Our starting design was a helical minibinder of 86 residues, lying against Ferredoxin III from Pseudomonadota mainly through its first and fourth helices. All structures and binding outcomes here were computed, and none was measured in the lab.

The target sequence was: MADFTITLPSGRAWTPKFAESINEEKCIGCGRCFKVCGRDVLQLVGLNDEGERIAVGDDEDDDEYEKKVMTIANPENCVGCEACMKICPKKCYTHSAAQAA

The binder began as: SKKRENLLLAGYIFKIVLENLDDDGNVDFDELQSSLEENGLSSIASSFIEKLKDVAEKYDDDEDKKEHIIAAAHKVAAEIIEESEQ

Predicted complex (target, then binder):
């Protein structure tokens, strides 16, 4: 099994580390990672007291969800910059290399 | 694809910025210049750094300066790589 790499202009190989998972227990739903990731990778969702995911909307009924958490909706859009981890106040992200075909 | 490779290169440039950015949003631009040159990116280094200095000056007193630098670096890197595609 070989990791996906690219050749940089210097001639060196770089192995990008892509966002793999977010620790929902640590996440506080602040949205900072969403602001810095301009590539449509992440989506904020609500969790109710039963652990079910619900849409975050403009409705203000507090019994629809207990907390908000960030999720990885479109992992294929990630470019491996790791900005989301850098800005995350709770260090919720795990990054990993993709597999070469 | 060439588009994906360009986007990944922009991501790498962004990682270099993150390595030279402290928690207060301050960037060591001399070190950033050297790092870009060491990575084969001399052709875009001066232009990229000029744009980041403008952002840093604009948000110098802003409590969210770090977030602004990070967002600007991501956008600027993508733009410069696209321009160099010719």

On the binder's first helix, Leu8 nestled among the target's Phe4, Ile6, Phe18 and Val79, Tyr12 lay against target Leu8 and Trp14, and Phe14 covered target Cys81 and Ala83. The fourth helix met the target's Arg32, Val36, Arg39 and Ile87.

We begin with Glu38Asp, which was predicted to leave the binder sticking about as before. The glutamate on the second helix had only grazed target Ser10, and the shorter aspartate grazed Ser10 and Arg12. The starting design remained the current lead.

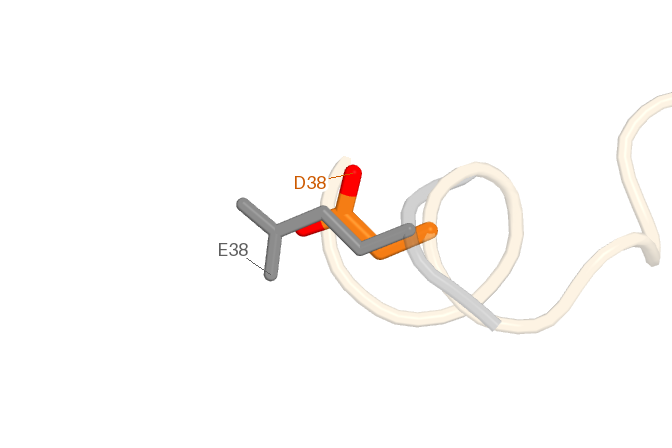
Glu38Asp, with no target residue near enough to draw; close-ups show old side chains in gray, new ones in orange and target residues in blue. Here and below, any dashes link polar atoms that lie close in one sampled model; the discussion ignores those that don't recur across predictions.

In predicted binding, Glu5Tyr with Ala77Ile made a mutant superior to the current lead. Glu5 had made no lasting contact, whereas the tyrosine rested on target Ile6 and hydrogen-bonded to the backbone of Thr7. Position 77, on the fourth helix, stayed clear of the target. The tyrosine seemed the likelier contributor, though neither edit was tried alone. Both were carried forward.

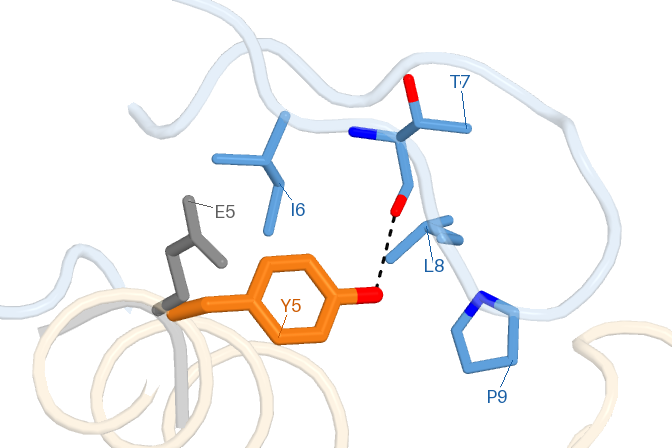
Glu5Tyr with target Ile6, Thr7, Leu8 and Pro9.

Edited by Lys66Glu, the binder was expected to hold on about as strongly. Both side chains leaned on target Ile87, and the glutamate added a salt bridge to target Lys86, perhaps too exposed to water to be worth much. The edit was not kept.

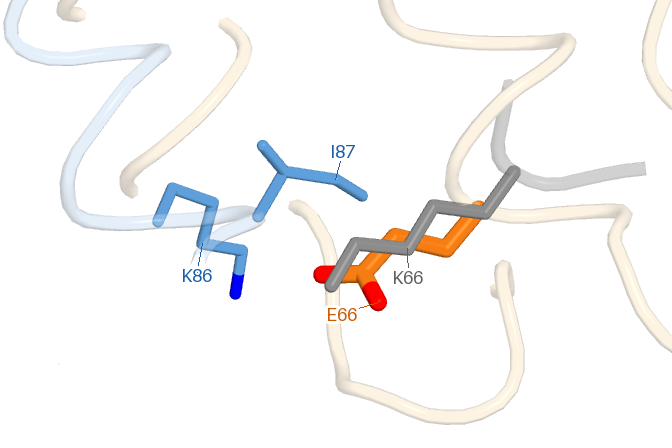
Lys66Glu with target Lys86 and Ile87.

The mutant carrying Glu38Asp and Gly40Ala roughly matched the current lead in modelled binding. Position 38 still only brushed the target. The alanine, in a loop, settled on target Pro9, which the glycine had merely skimmed, but binder Asn39 lost its backbone hydrogen bond to target Ser10. Gain and loss may have cancelled, and the lead stood.

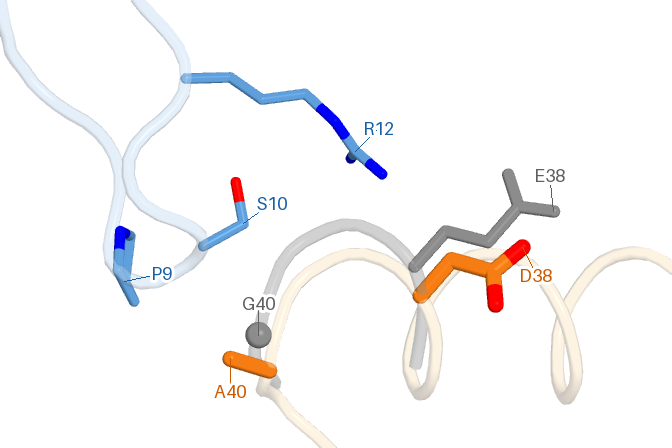
Gly40Ala and Glu38Asp with target Pro9, Ser10 and Arg12.

Here is what Arg4Val with Tyr12Glu did: it lowered predicted affinity sharply. Arg4 had scarcely reached target Glu76, while Tyr12 had rested on target Leu8 and Trp14. The mutant could not be placed reliably and was dropped. A charge against that greasy patch was a plausible cause, but the two edits were not separated.

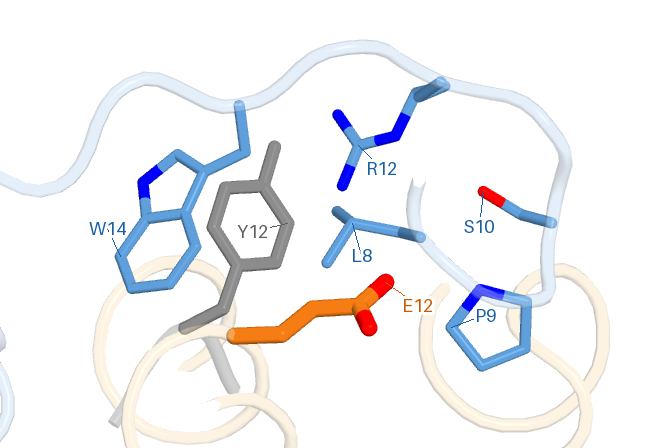
Tyr12Glu with target Leu8, Pro9, Ser10, Arg12 and Trp14.

Put simply, Leu7Asp with Leu21Glu left the predicted grip about the same. Both leucines had been marginal to the interface. Asp7 formed a salt bridge with target Arg39, and Glu21, in a loop, made a backbone hydrogen bond to target Lys86. Such polar contacts may only have repaid the cost of shedding water. Neither edit was retained.

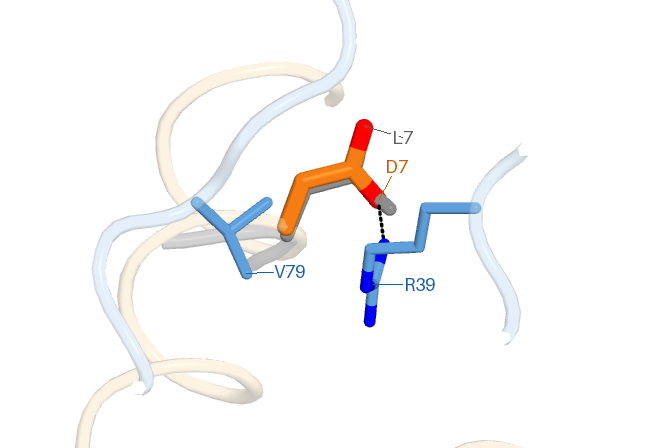
Leu7Asp with target Arg39 and Val79.

As for Gly11Glu with Tyr12Leu, the computed binding was far inferior to the current lead's. Gly11 had sat just within reach of target Trp14, Val79 and Cys81, beside the tyrosine's patch. No dependable arrangement emerged, so the pair was discarded. The glutamate may have crowded a tight space, the leucine may have been a poor substitute for a flat ring, or both.

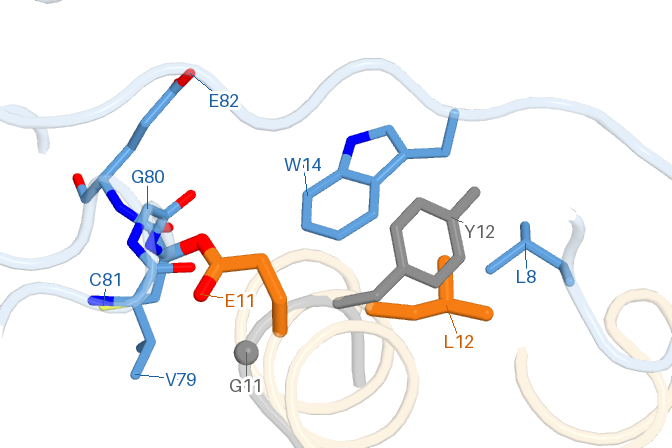
Gly11Glu and Tyr12Leu with target Leu8, Trp14, Val79, Gly80, Cys81 and Glu82.

With Lys66Ala, the binder was predicted to bind about as strongly. Shortening the side chain gave up its contact with target Ile87. Since lysine, glutamate and alanine all fared alike, this position apparently contributed little. The lysine stayed.

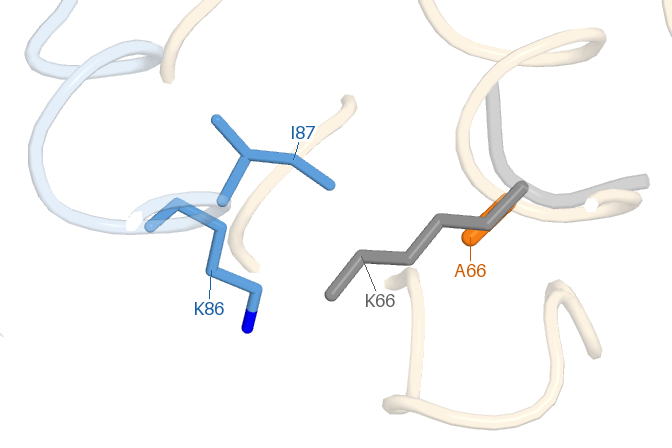
Lys66Ala with target Lys86 and Ile87.

A mutant bearing Tyr12Ile and Gly40Leu fell far short of the current lead in predicted binding. It lost the ring that had lain on target Leu8 and Trp14, added bulk near target Pro9 and Ser10, and yielded no trustworthy complex. It was set aside. Every large loss so far had removed the ring at position 12, which suggested that it mattered, although a second edit was always present.

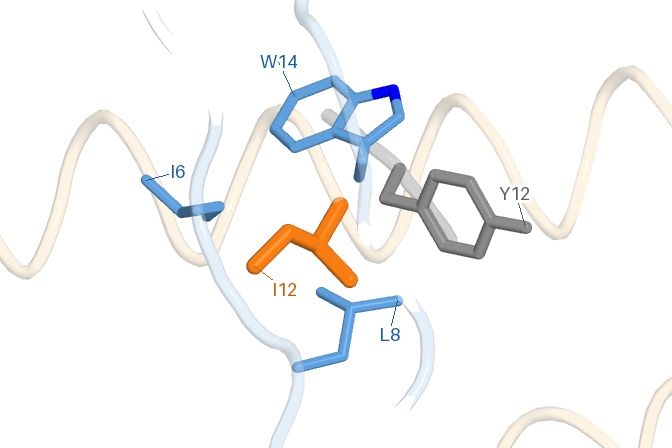
Tyr12Ile with target Ile6, Leu8 and Trp14.

What Leu9Tyr did was keep predicted affinity essentially unchanged. The leucine had touched target Pro9, and the tyrosine reached target Leu8 too, but binder Asn39 lost its backbone bond to target Ser10. The lead did not change.

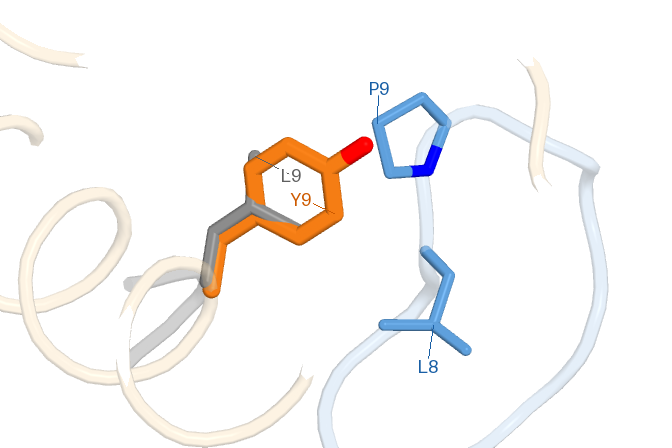
Leu9Tyr with target Leu8 and Pro9.

In short, Leu9Ile was also expected to stick much as before. Isoleucine likewise added target Leu8 to the Pro9 contact, this time without costing the Asn39 bond. The site seemed content with hydrophobic side chains of several shapes, and leucine remained.

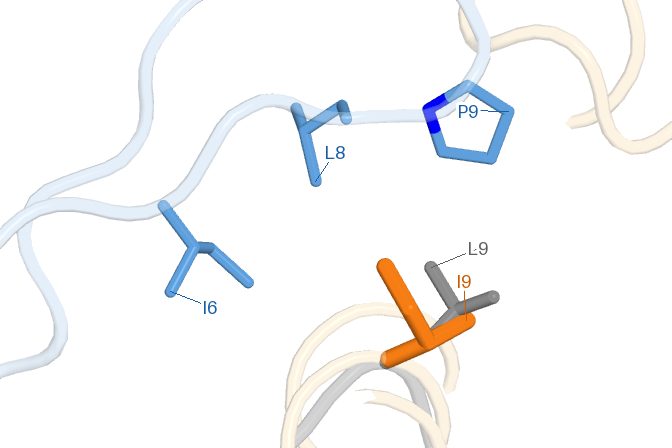
Leu9Ile with target Ile6, Leu8 and Pro9.

In terms of modelled binding, Val27Ile made the binder superior to the current lead. Neither residue at this loop position steadily touched the target, although binder Glu67 gained contact with target Arg32. The contacts did not really explain the gain, which may have come from packing within the binder. This mutant became the current lead.

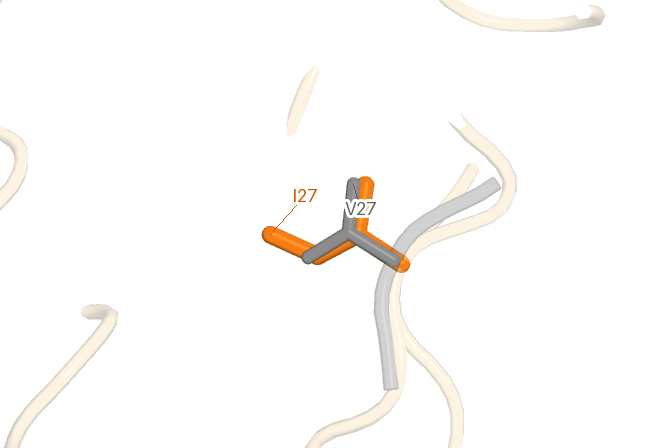
Val27Ile, with no target residue near enough to draw.

Given Tyr12Phe and Ala78Glu, the binder was predicted to bind more strongly. Phenylalanine kept the tyrosine's contacts with target Leu8 and Trp14, so the hydroxyl appeared dispensable when the ring remained. Ala78 had been out of contact, while the glutamate just reached target Arg39, an opposite charge. The credit could not be divided, and both edits were kept.

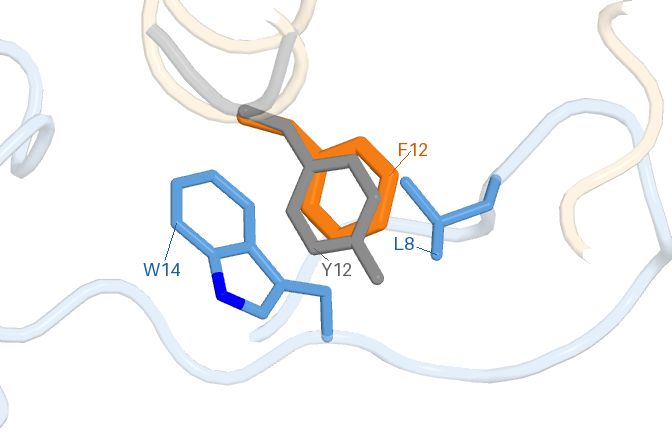
Tyr12Phe with target Leu8 and Trp14.

The mutant carrying Phe14Met far outperformed the current lead in computed binding, and replaced it. Phenylalanine had touched target Cys81 and Ala83, while methionine touched only Cys81. On the fourth helix, Glu67 gained contact with target Val36, as Ala71 left Val36 and His74 left target Cys37. The contacts alone did not account for so large a gain. Perhaps the slimmer, flexible side chain let the helices seat better.

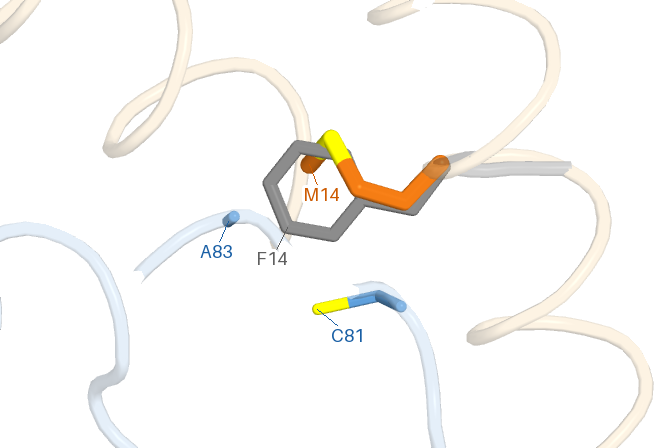
Phe14Met with target Cys81 and Ala83.

The effect of Leu7Ala with Glu83Ile was to leave predicted affinity about where it was. Alanine skimmed target Arg39 and Val79 as leucine had, and position 83, on the fourth helix, made no steady contact either way. Both positions looked peripheral, and neither edit was adopted.

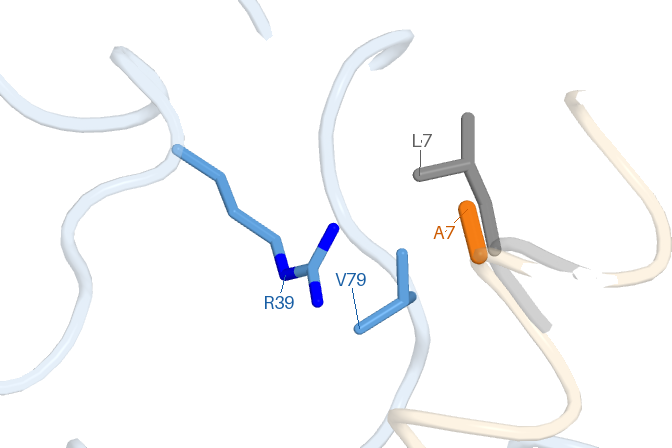
Leu7Ala with target Arg39 and Val79.

Put simply, His68Asn left the binder holding about as tightly in the prediction. The histidine had no lasting partner on the target. Asparagine hydrogen-bonded to target Lys35, but binder Lys66 came near the like-charged target Lys86, possibly offsetting any benefit. The lead stayed as it was.

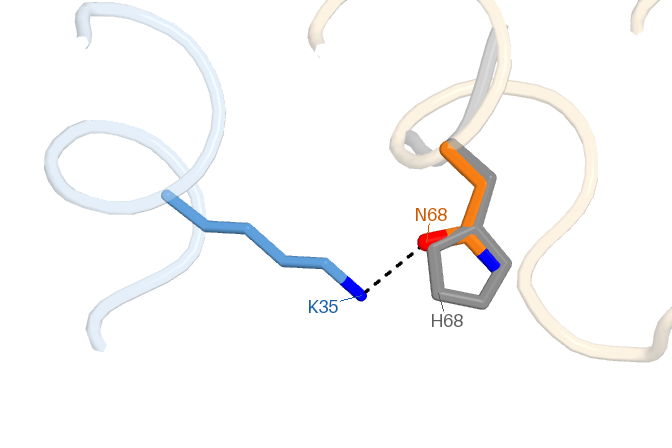
His68Asn with target Lys35.

The best design overall therefore carried Glu5Tyr, Tyr12Phe, Phe14Met, Val27Ile, Ala77Ile and Ala78Glu. It was predicted to bind far better than the start, with a confidently modelled interface in which its Glu78 formed a salt bridge to target Arg39.

Its sequence was: SKKRYNLLLAGFIMKIVLENLDDDGNIDFDELQSSLEENGLSSIASSFIEKLKDVAEKYDDDEDKKEHIIAAAHKVIEEIIEESEQ

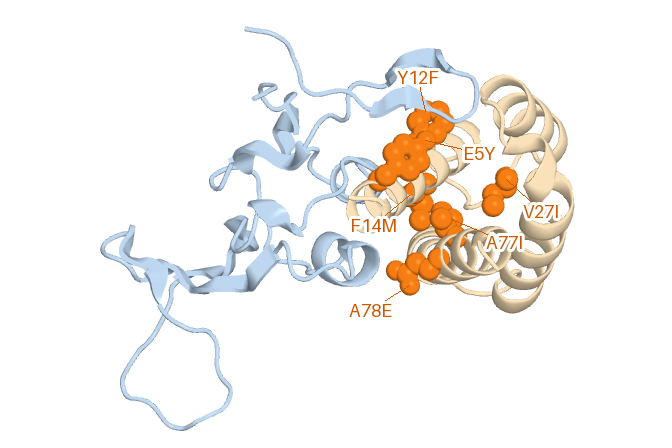
The final complex, with the target in pale blue, the binder in pale orange and side chains that differ from the start as orange spheres.

So what did this target want? The predictions favored a first helix that fitted its hydrophobic surface: an aromatic ring at binder position 12 against target Leu8 and Trp14, and methionine rather than phenylalanine at 14 against target Cys81. Binder Leu8, never varied, filled the patch around target Phe4, Ile6, Phe18 and Val79. Tyrosine at 5 and glutamate at 78 belonged to favored pairs of edits, while isoleucine at 27 helped from outside the interface. Binder positions 7, 9, 38 and 66 tolerated the changes tried, and added salt bridges or hydrogen bonds often brought no predicted gain. Above all, the predictions argued against giving up the ring at 12, and for caution with bulky replacements of the binder's Gly11 and Gly40, though those risks were never tested separately.